# Shaping a nanobody against a Methanocella DUF473 protein

The target is a DUF473 domain-containing protein from Methanocella, or possibly one domain of it.

Target sequence: MRLVALTGLSRDALNELSRRRVRTFEFHSANNVLAFSELSAGDRVFLVDASPSDLAPGLCGCIATIKAFDTRMQHVFFSSPGQSEEVESMSARAQLSFYSLGKIKSIERVGLYEPIHVEVIEVTYCEAR

Starting nanobody: QVQLQESGGGLVQAGGSLRLSCAASGHLPGITAMGWFRQAPGKEREFVGAILMLFGSTSYADSVKDRFTISRDNAKNTVYLEMNNLKPEDTAVYYCAAAVSGEYEPSDPSAYDYWGQGTQVTVSS

In silico complex, binder last:
């Protein structure tokens, strides 16, 4: 199945999702936050503990269904002597429901700061790497 | 529908070792954890240990920690319970269980949706 990949999650967060079946996640990376521009409640996503640059075929993770999500833009103001700077901070908060385990078959990437798509197969187990 | 079949039980002397197997069949996608429980005559079912399917994290009851090890053979869809330094107190029927739905707590029998029929382990003194 072809899914949007949400990356850079902790192994503990993925284990908790599989144990608890439902968990709320916060996402702060550009790839992850921008992914929600093409997602809706009821869509499935692939969650993996690898960074975008470390994605590879054979990596395991969770297939999850989006229950609900919201995206925010925050302005964070930094100042130092002789200088001031405003930084935009984007985040998404999503309630995800565990569906199954999956393994990456192939990775589709168009560019930096864009949603990442993966082809995954459903599996019954994942080995530690 | 998941079917679980335990095997490998038997009679062993105290201090001995035994390995139990739990073969899983049926609709396996969606299983998040496999657990081992045991029940001695006249006692309630007791948690022994569990393994998560995602990354293979294990947890154990304090009474068996450092003596028992849970592992998985992914090619055979089989979970093992290796029991070392067995004691007469370990005598029980051992059950394999699988968690598919609901909130999961490893030590809670109600968290597990499918159960095997059990295999007898008897440790003689």
């Amino acid at each position: 199945m072809r899914l949007v990949a949400l990356t850079g999650l902790s192994r503990d967060a993925l284990n908790e999702l599989s144990r608890r079946r439902v968990r709320t996640f916060e996402f702060h990376s550009a790839n992850n936050v921008l992914a929600f521009s093409e997602l809706s409640a009821g869509d499935r996503v692939f969650l993996v503990d690898a960074s975008p640059s470390d994605l590879a075929p054979g990596l395991c993770g969770c297939i999850a269904t989006i229950k609900a999500f919201d995206t925010r833009m925050q302005h964070v103001f930094f100042s130092s002597p002789g200088q001031s700077e405003e930084v935009e901070s984007m985040s998404a908060r999503a309630q995800l429901s565990f569906y199954s385990l999956g393994k990456i078959k192939s990775i589709e990437r168009v560019g930096l700061y864009e949603p990442i798509h993966v082809e995954v197969i459903e599996v019954t187990y994942c080995e530690a790497r | 529908q998941v079917q679980l079949q335990e095997s490998g039980g038997g009679l062993v002397q105290a201090g001995g070792s035994l390995r139990l197997s739990c073969a899983a069949s049926g609709h396996l996608p969606g299983i998040t954890a496999m657990g081992w429980f045991r029940q001695a005559p006249g006692k309630e079912r007791e948690f022994v240990g569990a393994i998560l399917m995602l990354f293979g994290s294990t947890s154990y009851a304090d009474s068996v920690k450092d003596r028992f090890t849970i592992s998985r053979d992914n090619a055979k869809n089989t979970v093992y319970l290796e029991m070392n330094n067995l004691k007469p107190e370990d005598t029980a029927v051992y059950y394999c269980a699988a968690a598919v739905s609901g909130e999961y707590e490893p030590s809670d029998p109600s968290a597990y949706d499918y159960w095997g029929q059990g295999t007898q382990v008897t440790v003689s003194s």

The target's site combines an arginine-rich helical stretch from Arg11 to Arg20, the adjoining Arg21, strand residues including Phe98 and Leu101, and a tail from Glu122 to Ala128. Numbering runs sequentially along each chain, without an antibody scheme. All structures and binding outcomes here are computed, not measured.

## 1. P29Y

What happens when P29Y puts an aromatic ring into CDR1?

Prediction: This candidate is expected to bind better than the start. Binder Pro29 rests only against target Thr124, whereas tyrosine also reaches Glu122 and Val123. The broader packing probably outweighs a lost hydrogen bond from binder Asn77 to Thr124. Binder Thr32 also gains one to the backbone of target Ser18. This becomes the running best.

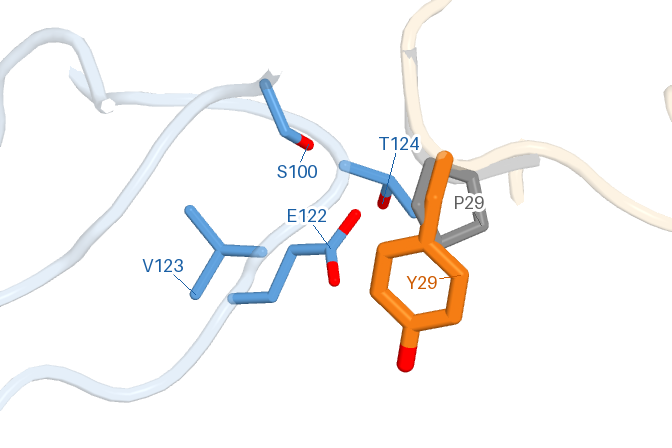
P29Y is shown with the old side chain gray, the new one orange, and target Glu122, Val123 and Thr124 blue. In every panel, a dashed line is a polar contact in that particular model; the description keeps to bonds found in a majority of the models.

## 2. L54H/E105D

How does the design respond to L54H/E105D?

Prediction: Computed affinity decreases sharply, and the binder cannot be placed reliably. Binder Leu54 normally nestles among target Leu14, Asn15, Gly61, Cys62, Leu101 and Cys126, while binder Glu105 only grazes target Arg19. Polar histidine in that largely hydrophobic pocket is the likelier cause, though neither mutation is isolated. Both are dropped.

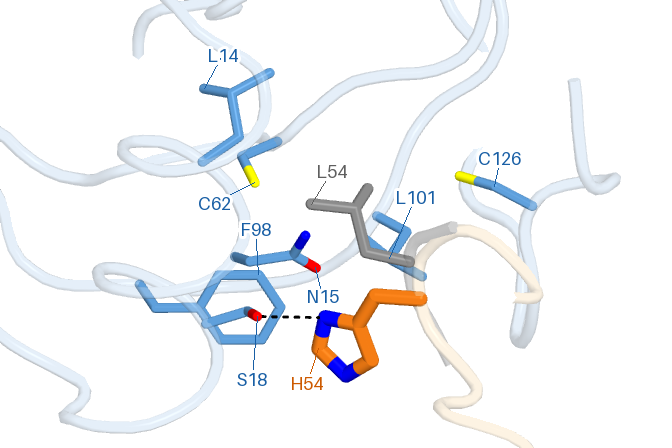
L54H is shown among target Leu14, Cys62, Leu101 and Cys126.

## 3. S101P/E103D

What does S101P/E103D do in CDR3?

Prediction: The pair is expected to enhance affinity. Binder Ser101 hardly meets target Arg21, but proline packs against Ser18, Arg21 and Phe98. The backbone hydrogen bond with target Arg19 passes from binder position 103 to Gly102, leaving Asp103 brushing target Arg20. Proline may add nonpolar contact and stiffen the loop, but the credit cannot be divided. Both mutations join the running best.

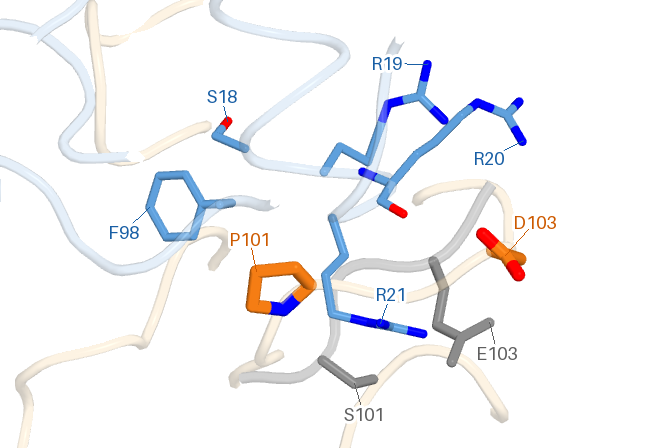
S101P/E103D appears with target Ser18, Arg19, Arg20, Arg21 and Phe98.

## 4. F55L

What follows when F55L exchanges one hydrophobic CDR2 side chain for another?

Prediction: This is a far poorer predicted binder. Binder Phe55 lies against target Arg11 and Leu14, and leucine may be too small to replace its broad, flat ring. No trustworthy arrangement of the complex emerges to check that idea. Phenylalanine stays.

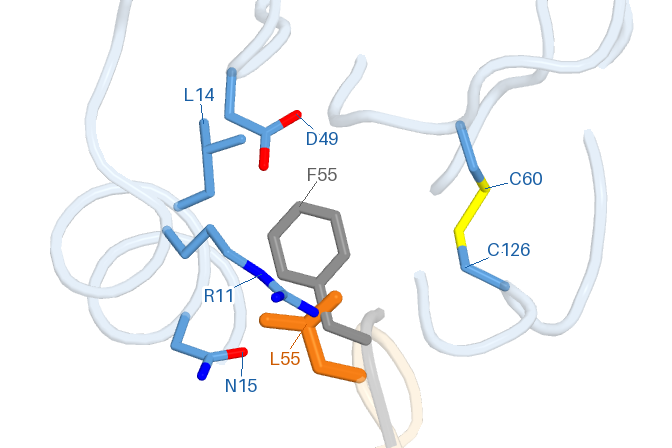
F55L is drawn with target Arg11, Leu14 and Cys126.

## 5. G102D

How does G102D fare, placing an acid near the target's arginines?

Prediction: It is expected to reduce affinity. Aspartate keeps glycine's backbone hydrogen bond with target Arg19 but adds no salt bridge, and binder Met53 loses its packing against target Tyr125. Perhaps the loop needs a backbone shape that glycine adopts more easily. The running best is unchanged.

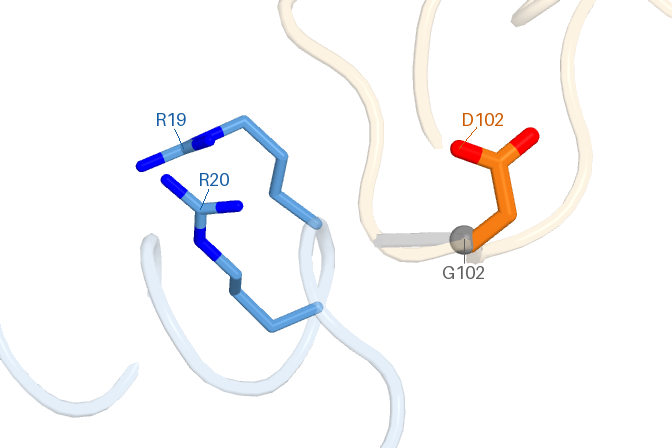
G102D is shown beside target Arg19 and Arg20.

## 6. Y29T

What if Y29T puts a small polar residue in CDR1?

Prediction: The candidate is predicted to bind worse. Binder Tyr29 spans target Glu122, Val123 and Thr124, while threonine only skims Thr124. Together with the proline comparison, this suggests that reach along the tail matters. Tyrosine remains.

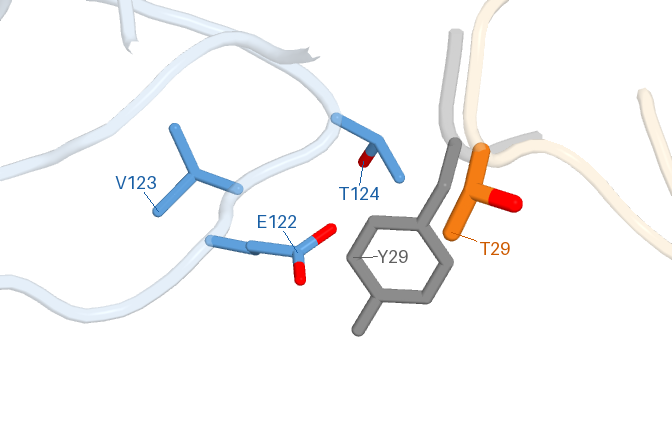
Y29T appears with target Glu122, Val123 and Thr124.

## 7. L52I/E105Q

Which way does L52I/E105Q move the design?

Prediction: Modelled affinity decreases. Binder Leu52 packs against target Asn15, whereas isoleucine, branching nearer the backbone, scarcely reaches Asn15 or Ser18. In the running best, binder Glu105 forms salt bridges with target Arg19 and Arg20, but neutral glutamine merely brushes Arg19. Either loss could matter, and neither mutation is kept.

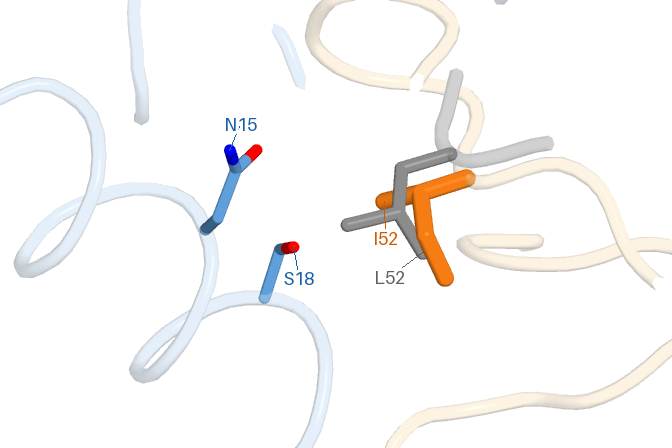
L52I is drawn beside target Asn15 and Ser18.

## 8. L52R

What comes of adding a positive charge to CDR2 with L52R?

Prediction: Expected affinity is about the same. Binder Arg52 gives up leucine's contact with target Asn15 and sits near the like-charged Arg19. Meanwhile, binder Phe55 gains a backbone hydrogen bond with target Cys126 and packing against Ala128, which may compensate. The running best retains leucine.

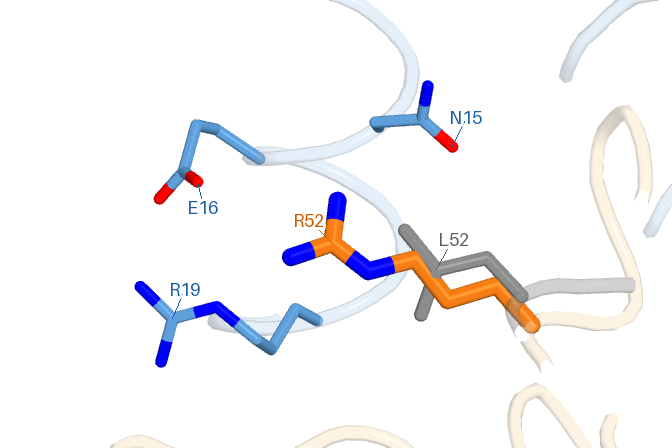
L52R is shown with target Asn15, Glu16 and Arg19.

## 9. T32I

What happens when T32I trades a CDR1 hydroxyl for more hydrocarbon?

Prediction: Computed affinity increases greatly. Both side chains pack against target Ser18 and Phe98, and isoleucine gives up threonine's hydrogen bond to the Ser18 backbone. A larger nonpolar group plausibly suits the Phe98 ring better. New backbone hydrogen bonds may also help, joining binder Phe55 to target Cys126 and binder Asp103 to target Arg19. This candidate becomes the running best.

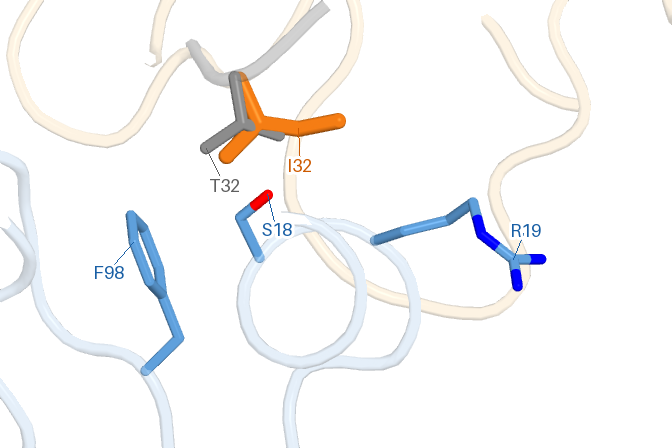
T32I appears with target Ser18, Arg19 and Phe98.

## 10. G102D

With binder Ile32 in place, what does G102D do?

Prediction: The result is again a poorer predicted binder, and it is set aside. Glycine and aspartate make the same backbone hydrogen bond with target Arg19, so the contacts do not explain the difference.

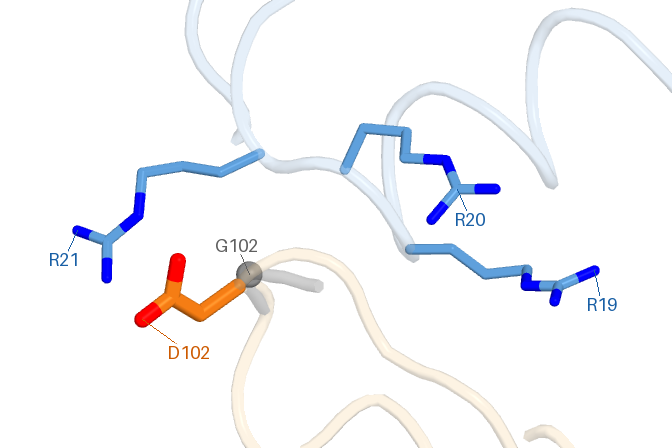
G102D is drawn with target Arg19, Arg20 and Arg21.

## 11. G56D

How does G56D in CDR2 affect the design?

Prediction: It is expected to reduce affinity substantially. Binder Gly56 lightly touches target Tyr125 and Cys126, while aspartate grazes Cys126, Glu127 and Ala128. Binder Asn77 also loses the hydrogen bond it makes to target Thr124 in the running best. An acid near Glu127, or the loss of glycine's flexibility, may be responsible. Glycine stays.

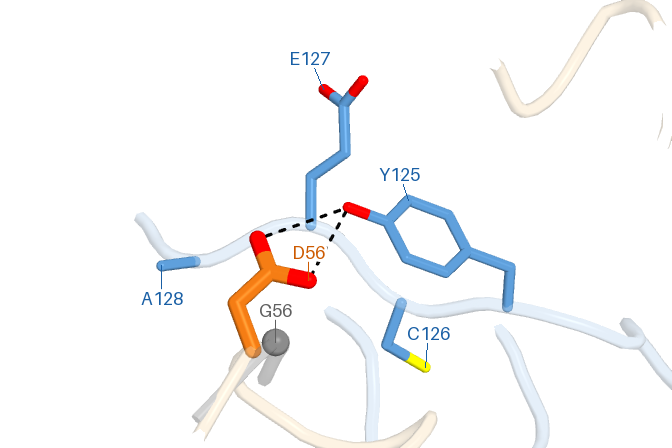
G56D is shown along target Tyr125, Cys126, Glu127 and Ala128.

## 12. L52R/G56D

What results from the combination L52R/G56D?

Prediction: This candidate is predicted to bind far worse than the running best. Binder Arg52 replaces leucine's packing with hydrogen bonds to target Ser18 and the Asn15 backbone. Binder Asp56, unlike glycine, presses against the target's tail, hydrogen bonding to Tyr125 and the Ala128 backbone. Such bonds may not repay the cost of taking charged groups out of water. The pair is discarded.

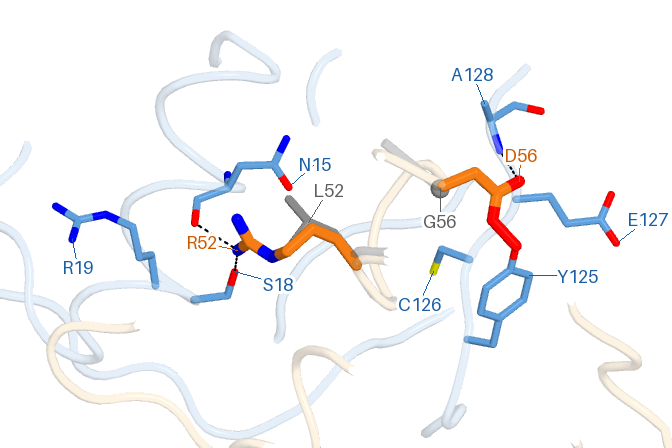
L52R/G56D appears with target Asn15, Ser18, Tyr125, Glu127 and Ala128.

## 13. M53N/G56D

Where does M53N/G56D leave the design?

Prediction: Modelled affinity decreases steeply. Binder Asn53 preserves methionine's packing against target Tyr125 and backbone bond with Cys126, adding a hydrogen bond to the Thr124 backbone. Binder Asp56 lies against target Glu127 and bonds to the Ala128 backbone. Since G56D alone carries a large predicted penalty, the effect of M53N remains unclear. Neither is carried forward.

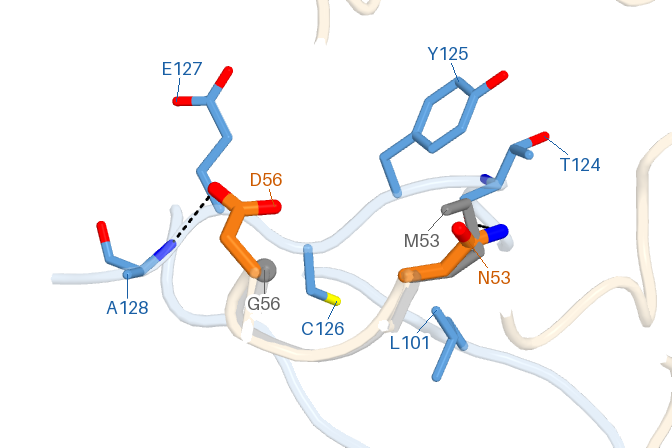
M53N/G56D is drawn with target Leu101 and Thr124 through Ala128.

## 14. L52R/G102D

What happens when L52R/G102D alters two loops together?

Prediction: The candidate is a much poorer predicted binder. Binder Arg52 again swaps packing for hydrogen bonds to target Asn15 and Ser18, and binder Asp102 keeps the backbone bond with target Arg19. Binder Leu54 loses contact with target Gly61. The decline exceeds that of G102D alone, suggesting that arginine, harmless earlier, has a cost in this setting. The running best stands.

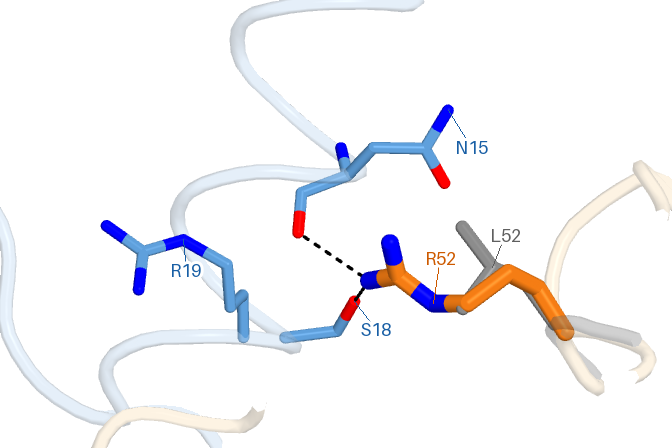
L52R is shown beside target Asn15, Ser18 and Arg19.

## 15. Y104R

What does Y104R do to CDR3?

Prediction: It is expected to reduce affinity. Binder Tyr104 packs against target Arg19 and shares a backbone hydrogen bond with it, whereas arginine makes only glancing contact. Backbone bonds from binder Asp103 to target Arg19 and binder Phe55 to target Cys126 also disappear. Charge repulsion plausibly unsettles the loop, and tyrosine is retained.

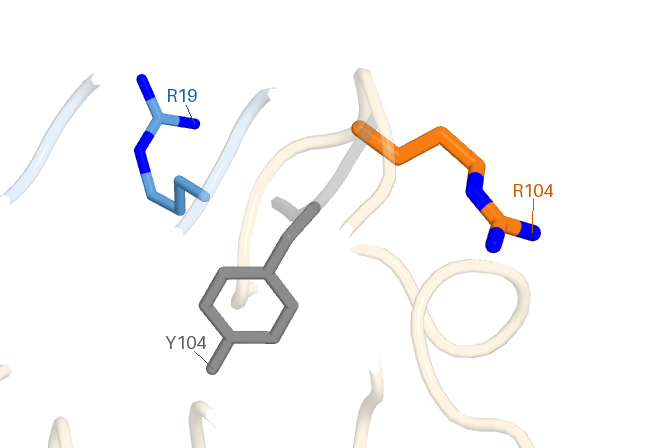
Y104R appears beside target Arg19.

## What this target wants

The best design overall carries P29Y/T32I/S101P/E103D. It is predicted to bind far better than the start, with a confidently modelled interface.

Final sequence: QVQLQESGGGLVQAGGSLRLSCAASGHLYGIIAMGWFRQAPGKEREFVGAILMLFGSTSYADSVKDRFTISRDNAKNTVYLEMNNLKPEDTAVYYCAAAVPGDYEPSDPSAYDYWGQGTQVTVSS

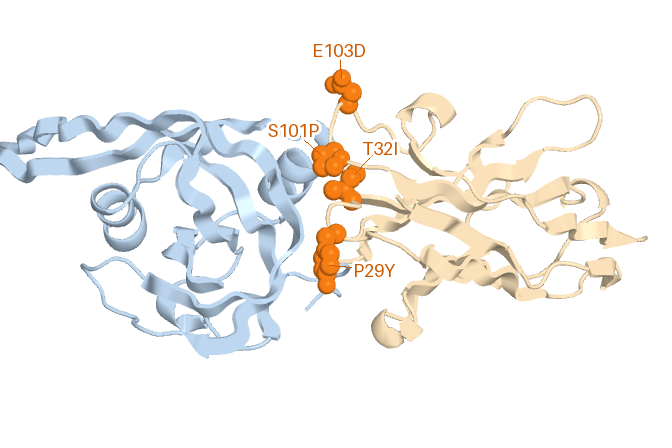
The final complex shows the target in pale blue and the binder in pale orange, with side chains that differ from the start as orange spheres.

The predictions favor nonpolar packing supported by backbone hydrogen bonds. In CDR1, that means a large aromatic at position 29 along the target's tail and isoleucine at 32 against target Phe98. In CDR2, they favor keeping Leu54 in its hydrophobic pocket, the Phe55 ring against the target's helix, and glycine at 56. Binder Met53 and Phe55 bond to the backbone of target Cys126, while framework Arg72, Asn74 and Asn77 also contact the tail.

In CDR3, the favored arrangement pairs Pro101 with Asp103 and keeps Gly102, Tyr104 and the acidic Glu105 around target Arg19. The predictions argue against smaller side chains at binder positions 29 and 55, aspartate at 56 or 102, arginine at 104 and, less certainly, a polar residue at 54. Extra side-chain hydrogen bonds do not by themselves make a better predicted binder.